# A nanobody against a Pantoea fimbrial protein

The surface covered by the binder was a patch of β-strands, bordered by loops and a helical segment, on a fimbrial protein from Pantoea. The binder, a nanobody, met it with its three variable loops (CDR1 to CDR3) and part of its framework.

Target sequence: MFSKATTLSSLLCGLLLGCLFARDAVAGDPSDRARVTVEGRILDTPCTIDPGSQEQTIRMGATPVGIIARDGAGQPVPFTVRLRDCVLQRFDRRLPDWQGLSITFDGVSDGEDFATKGAAGGVALRISDADGHRAVPGKRLPGMQLVQGDQALAFTLQLVSNHQPLVKGDYHAVIHFGISYF

Starting nanobody: QVQLQESGGGLVQPGGSLRLSCAASGDDPDIFLMGWYRQAPGHQRELVAVKYSGGGAIYTESVKGRFTISRDNARKMVYLQMNSLKPEDTAVYYCNAMSVNRRSSNAEVEQYWGQGTQVTVSS

Predicted structure:
Amino acid sequence: MFSKATTLSSLLCGLLLGCLFARDAVAGDPSDRARVTVEGRILDTPCTIDPGSQEQTIRMGATPVGIIARDGAGQPVPFTVRLRDCVLQRFDRRLPDWQGLSITFDGVSDGEDFATKGAAGGVALRISDADGHRAVPGKRLPGMQLVQGDQALAFTLQLVSNHQPLVKGDYHAVIHFGISYF
Amino acid sequence: QVQLQESGGGLVQPGGSLRLSCAASGDDPDIFLMGWYRQAPGHQRELVAVKYSGGGAIYTESVKGRFTISRDNARKMVYLQMNSLKPEDTAVYYCNAMSVNRRSSNAEVEQYWGQGTQVTVSS
């Protein structure tokens, strides 16, 4: 970036005439400048969602098709949504402290479970909270107590039969969540 | 950490019953899921039944209607009532617990396993 364009190329053609005049008008960009962009947001929410929980990949591993055929489901695989630096006192001190939260998982539905994509067939994904409530796509789970400081919300993910013919293969799903505080 | 102690295994005739018990001890854990897995010789460990702290239960299909899982949250106990036992239920039964450390945003779910208790159904 510190190059002197006039020494560079000798190439030329229609540009030569403009360059002669532009010698004084070319504001040389100092090649020593660096640009640091700072962006941020201030929200009136009690917690920050841990970055590792904002976007995470849950690896379900391999489940033998015979397990789903015989048992209707694989074993539960745990995951968490982690909250950091929760402060129950509101910014507006006239309001009562934050009391709780509710989480909604959303995605493509397969009945009351989440649909999968890929070569595998006859399966769906079931999310359950720590109390055993099934997360139905787009529906709020029962409210939970909000705790000052750091808090981990535990869930399980289970591959289940959707009662269609089983087809072996890879699968995936993209499931979103949102947290409402109250 | 958490230790799991199983009891109640043994030898029983087909059609008989057994009741497995598992006690969790150790640090004051937030155990949200407890239950039973089993492993027969030459097979992978498989789910039998699990019970969430809030009351929900999962059973593998082969035991539905025959096995009942129950849980005492205050005593950190889980029980498996096994009725109408079949030779194919013969396995080592393992207690399992899943917990989360509420005090840290870096907390992972921790899994704990018991030593196993043998259940033998003789045909």

All structures and effects on binding were computed predictions, not measurements. Residues are numbered sequentially along each chain, not by an antibody scheme. Each variant was made by mutating the best nanobody so far, called the baseline, and its mutations were kept only if predicted binding improved.

## The CDR2 and CDR3 contact patches

Changing Y to P at position 52 and S to A at position 105 greatly weakened the predicted interaction. In CDR2, Y52 had rested against target S128, A130, D131 and G132 and hydrogen-bonded to target T156, whereas S105 in CDR3 had only grazed the surface. The variant could not be placed reliably. Losing the aromatic ring was the likelier cause, although the mutations were not separated.

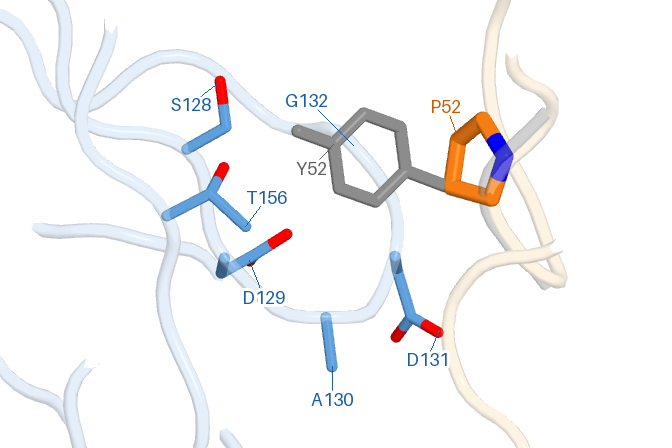
Y to P at position 52 near target S128 to G132 and T156, with the old side chain gray, the new one orange and target residues blue. The close-ups each come from a single predicted structure, whose polar contacts are dashed; the text counts only contacts that most of the models share.

A variant with M to E at position 98, S to R at 105, V to A at 109 and Q to D at 111 fell far short of the baseline in modelled binding. Binder M98 and V109 had both packed against target P78, and no dependable binding arrangement remained. Adding a charge and shortening a side chain beside this nonpolar ring may have disrupted a hydrophobic patch.

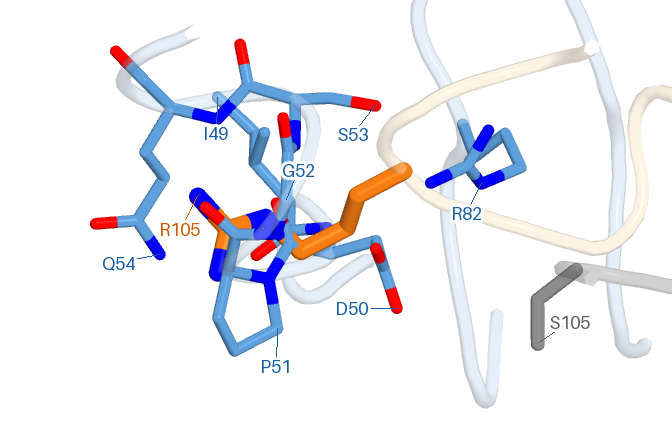
S to R at position 105, overlaid on the baseline pose, with target I49 to Q54 and R82.

With I to V at position 58, predicted binding stayed put. The shorter valine largely lost isoleucine's contact with target Q158, while binder R102 gained a backbone hydrogen bond to target A152. The Q158 contact appeared to contribute little.

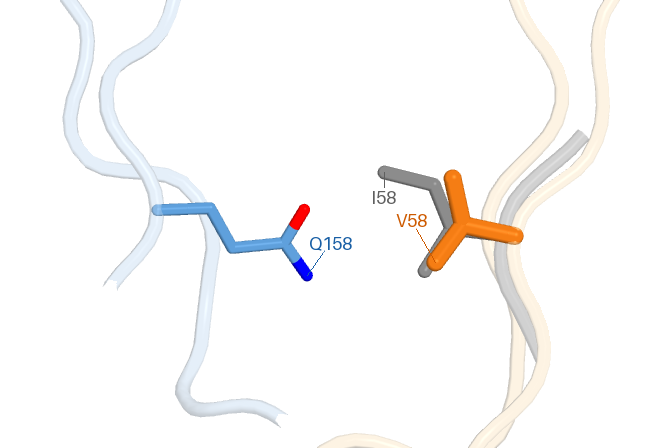
I to V at position 58 beside target Q158.

After N to R at position 101 and R to F at 102, the modelled grip loosened sharply, and the nanobody's placement became uncertain. Binder N101 had made no stable contact, and R102 had only brushed target D150, Q151 and A152. Such light contacts did not explain the loss.

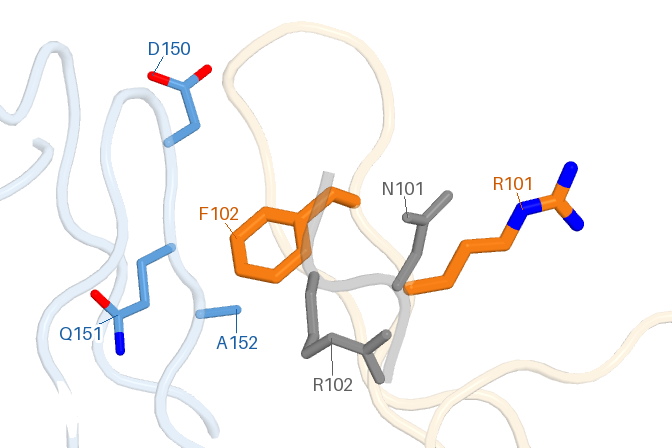
N to R at position 101 and R to F at 102, overlaid on the baseline pose, with target D150, Q151 and A152.

Combining Y to F at position 52, I to P at 58, S to T at 105 and A to L at 107 was predicted to weaken the interaction severely. No trustworthy complex emerged. Phenylalanine lacks tyrosine's hydroxyl, a likely partner for target T156, and proline can distort a strand, so either might have contributed. Binder S105 and A107 had made only glancing contacts.

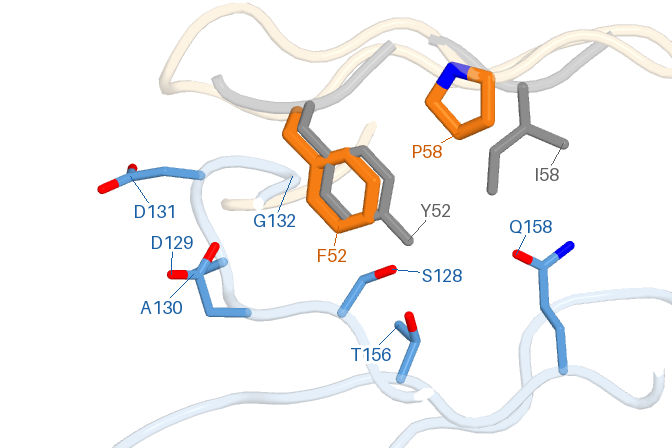
Y to F at position 52 and I to P at 58, with target S128 to G132, T156 and Q158.

The variant carrying V to T at position 50 and G to D at 54 underperformed the baseline in computed binding. Neither residue at position 50 engaged the target steadily. The new D54, however, sat close to target D131, and binder Y52 lost its packing against target S128. Repulsion between the two carboxylates was a plausible explanation.

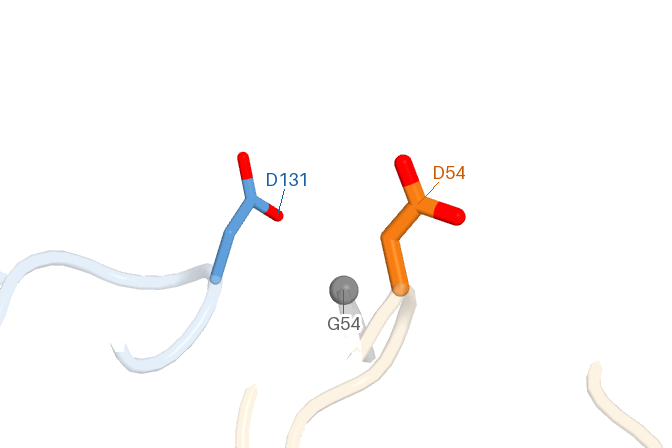
G to D at position 54 beside target D131.

With L to F at position 33, Y to F at 52, I to F at 58 and S to G at 105, expected binding dropped steeply, leaving no well-defined complex. Binder L33 had lain near target P76 and T156, and I58 against target Q158. Larger rings might have crowded those sites, or the missing Y52 hydroxyl might have mattered.

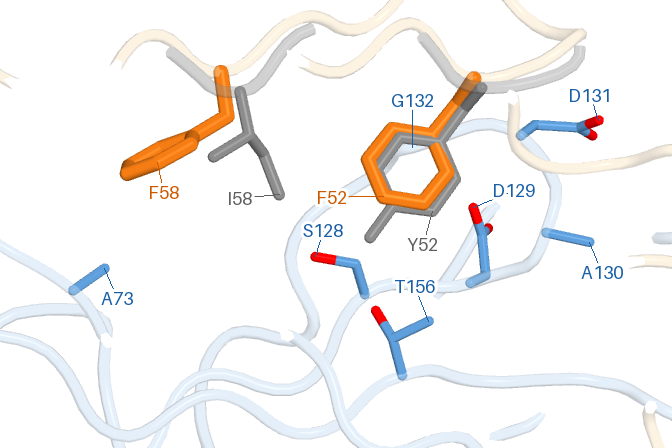
Y to F at position 52 and I to F at 58, with target A73, S128 to G132 and T156.

## The rim of the interface

The predicted grip neither tightened nor loosened with I to S at position 58 and N to D at 106. Serine, like valine, scarcely reached target Q158, again suggesting that this packing was dispensable. Binder residue 106 still only skimmed target R82, forming no salt bridge despite its new negative charge.

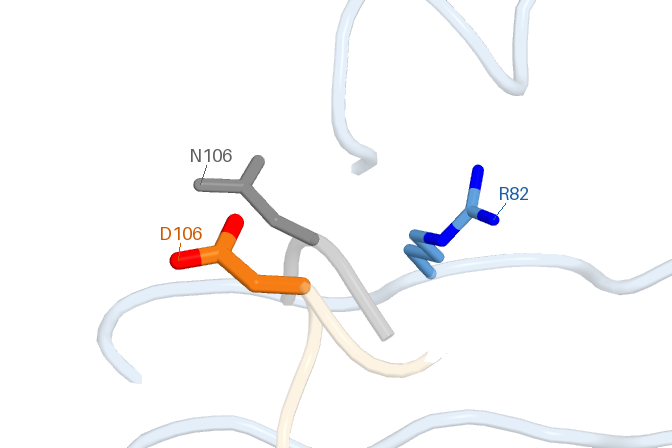
N to D at position 106 beside target R82.

On its own, S to G at position 105 left the modelled interaction essentially unchanged. Serine's faint contacts with target R82, R84 and D150 disappeared at no evident cost. This suggested that the earlier loss with G105 had involved the accompanying phenylalanines.

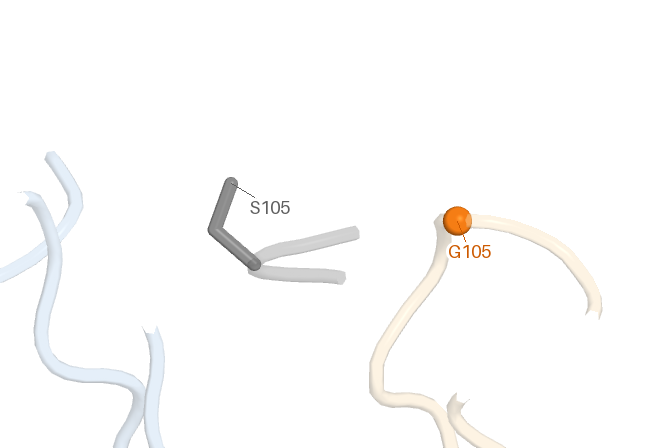
S to G at position 105, with the old binder overlaid on the new pose and no target residue near enough to draw.

## The strand face and its neighboring loops

The variant with G to V at position 56 and V to I at 100 outperformed the baseline in predicted binding, and both mutations were carried forward. Where glycine had merely grazed target D131, V56 packed against target G132. Binder I100 kept valine's contact with target A154 and also reached A152, while binder M98 gained target P76. Slightly larger nonpolar groups probably fitted this surface more closely, though neither mutation could be credited alone.

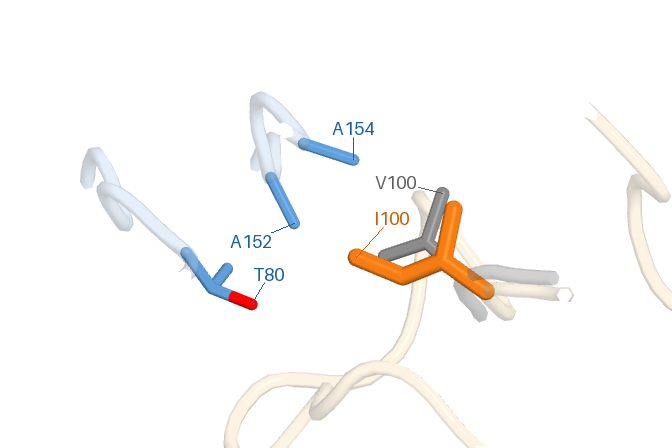
V to I at position 100 with target T80, A152 and A154.

Computed binding went down with F to Y at position 32, S to K at 53, G to S at 55 and R to G at 102. Binder Y32 kept its packing and hydrogen-bonded to the backbone of target F155, and K53 made a backbone bond to target A130. However, G102 lost the backbone bond to target A152, and binder M98 lost target P76. The new hydrogen bonds apparently did not offset the costs.

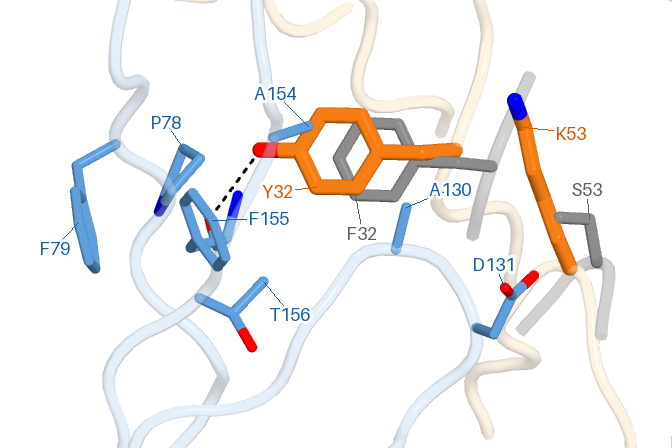
F to Y at position 32 and S to K at 53, with target residues including A130, D131, A154 and F155.

With M to I at position 98 and A to E at 107, the expected grip loosened greatly. Binder E107 retained a backbone bond to target R82 and added contacts with Q151 and A152. Yet I98 touched only target P78, where methionine had spanned P76 and P78. The branched side chain's shorter reach, or the cost of partly burying glutamate, might have been responsible.

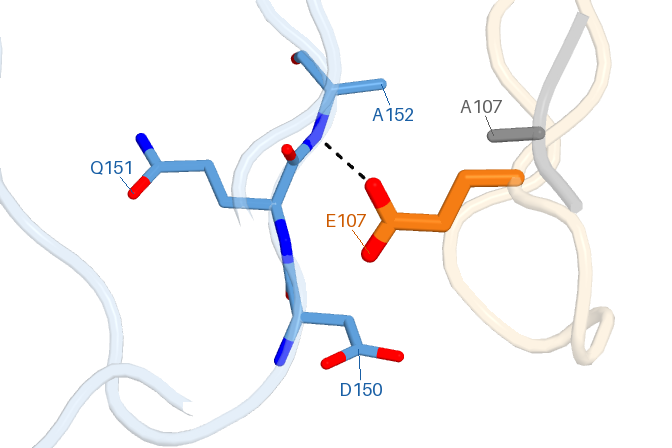
A to E at position 107 with target D150, Q151 and A152.

## The tip of CDR3

Changing S to Y at position 105 strengthened the predicted interaction and gave a new baseline. In the preceding baseline, S105 had hydrogen-bonded through its backbone to target R84. Tyrosine kept that bond and added packing against the arginine, a favorable partner for aromatic rings. Binder R103 also gained contact with target V147.

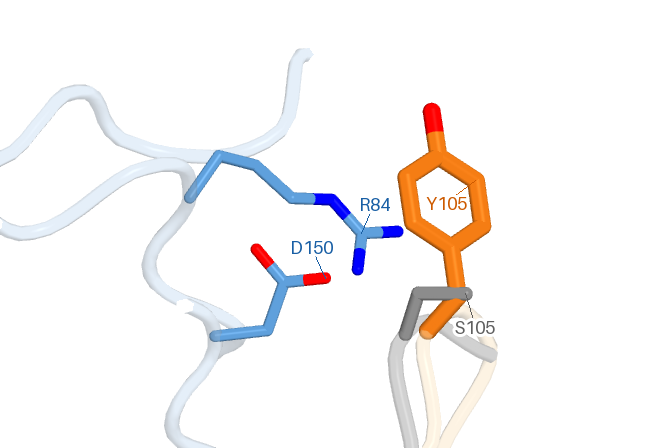
S to Y at position 105 with target R84 and D150.

A variant combining F to Y at position 32, R to Y at 103, S to Q at 104 and Y to M at 105 lagged far behind the baseline in modelled binding. Binder residues 32 and 103 kept their partners, but M105 lost both the bond and the packing with target R84, and binder I100 lost target A154. These losses offered a likely explanation without singling out one mutation.

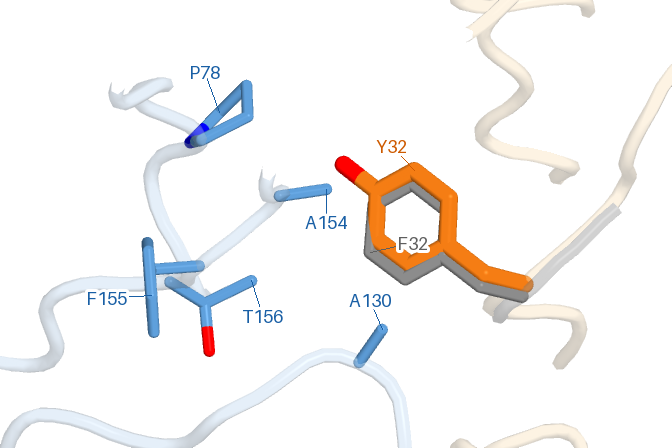
F to Y at position 32 with target P78, A130 and A154 to T156.

With I to L at position 31, S to G at 99, N to D at 101 and Y to R at 105, predicted binding went up, and all four entered the baseline. The first three positions had no lasting target contact before or after. Binder R105 preserved tyrosine's interactions with target R84 and formed salt bridges to target D85 and D150. Those acids plausibly outweighed repulsion from R84, although the other mutations might have helped by shaping the loops.

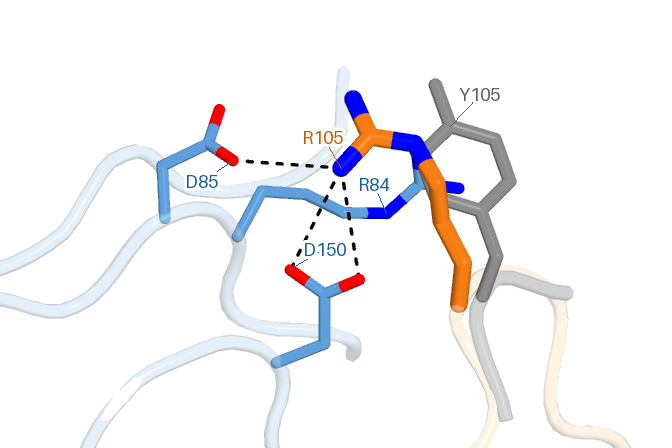
Y to R at position 105 with target R84, D85 and D150.

## CDR1 and CDR2

After D to I at position 30, the computed grip was about the same, so the mutation was not kept. Neither side chain held a contact with the target. Small shifts elsewhere, including binder L47 meeting target Q75, brought no clear net change.

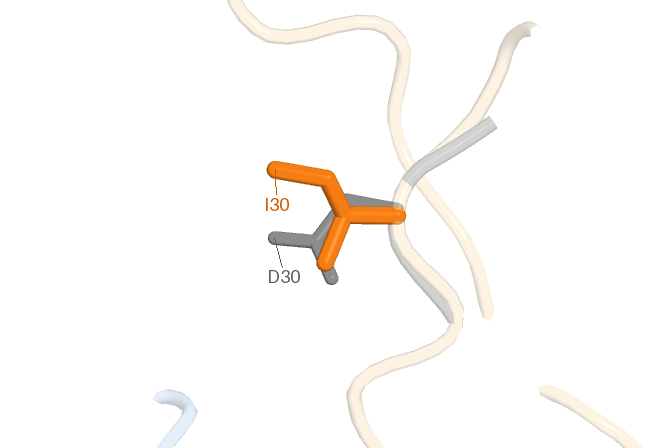
D to I at position 30, with no target residue near enough to draw.

The single mutation Y to E at position 52 drastically weakened the modelled interaction, and no reliable placement was found. Tyrosine had lain against target S128, D131 and G132 while bonding to T156. Glutamate probably sacrificed that broad packing and brought a repelling charge toward target D131.

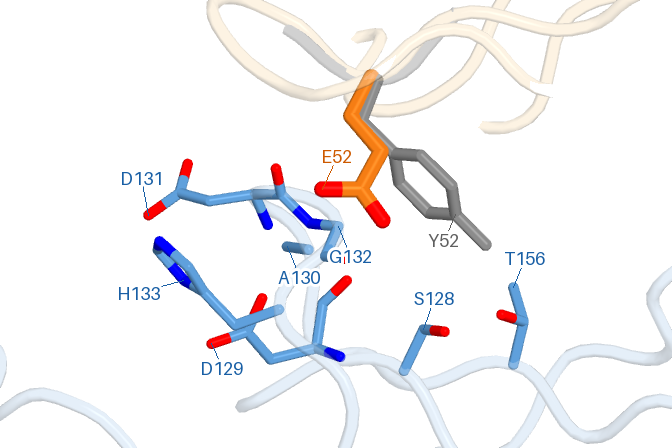
Y to E at position 52, overlaid on the baseline pose, with target S128 to H133 and T156.

The variant with F to H at position 32 greatly underperformed the baseline in predicted binding. Histidine still touched target A130 and A154, although framework contacts shifted around target R70 and D71. The local contacts alone did not explain the drop, but a more polar ring may have suited the alanine methyl groups poorly.

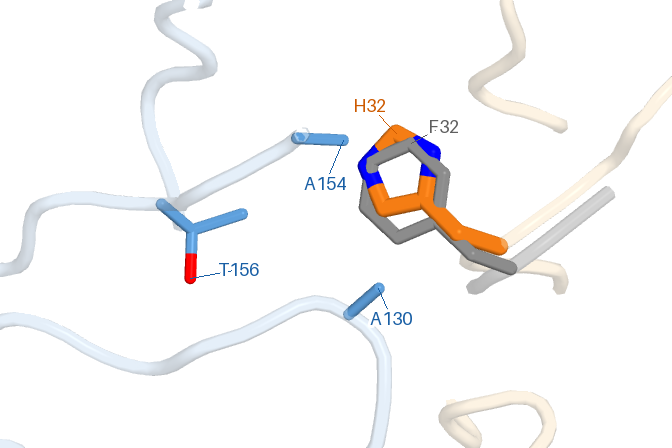
F to H at position 32 with target A130, A154 and T156.

## The interface as a whole

The best design, predicted to bind far better than the start, carried I to L at position 31, G to V at 56, S to G at 99, V to I at 100, N to D at 101 and S to R at 105.

Final nanobody: QVQLQESGGGLVQPGGSLRLSCAASGDDPDLFLMGWYRQAPGHQRELVAVKYSGGVAIYTESVKGRFTISRDNARKMVYLQMNSLKPEDTAVYYCNAMGIDRRSRNAEVEQYWGQGTQVTVSS

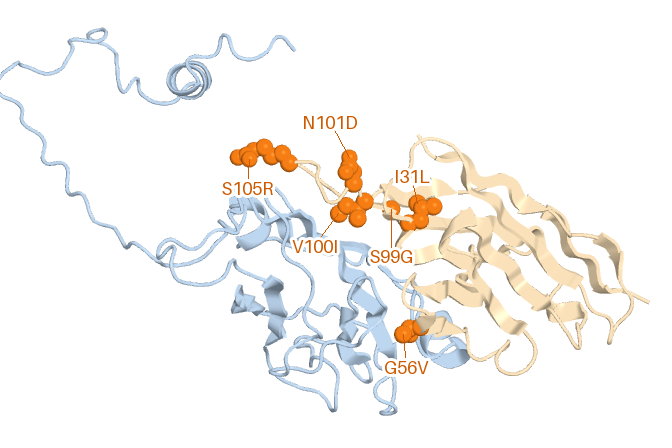
The final complex, with the target pale blue, the binder pale orange and side chains that differ from the start as orange spheres.

The predictions favored nonpolar side chains over the target's alanines, prolines and glycine: binder F32 on A130 and A154, I100 on A154, M98 across P76 and P78, V109 on P78, and V56 on G132. Of these, only F32 was tested alone. They also favored tyrosine at binder position 52, which combined ring packing with a hydrogen bond to target T156. At position 105 they preferred a large side chain against target R84, either tyrosine or, in the best design, an arginine that also reached target D85 and D150. Framework contacts, including the salt bridge from binder E46 to target R70, were present, but E46 was never varied.

Binder position 30 tolerated isoleucine, and position 58 tolerated valine or serine. The clearest things to avoid were histidine at 32 and glutamate at 52. With less certainty, because the mutations came in groups, the predictions also disfavored other replacements of Y52, an acid at 54 beside target D131, and the loss of binder M98 or R102.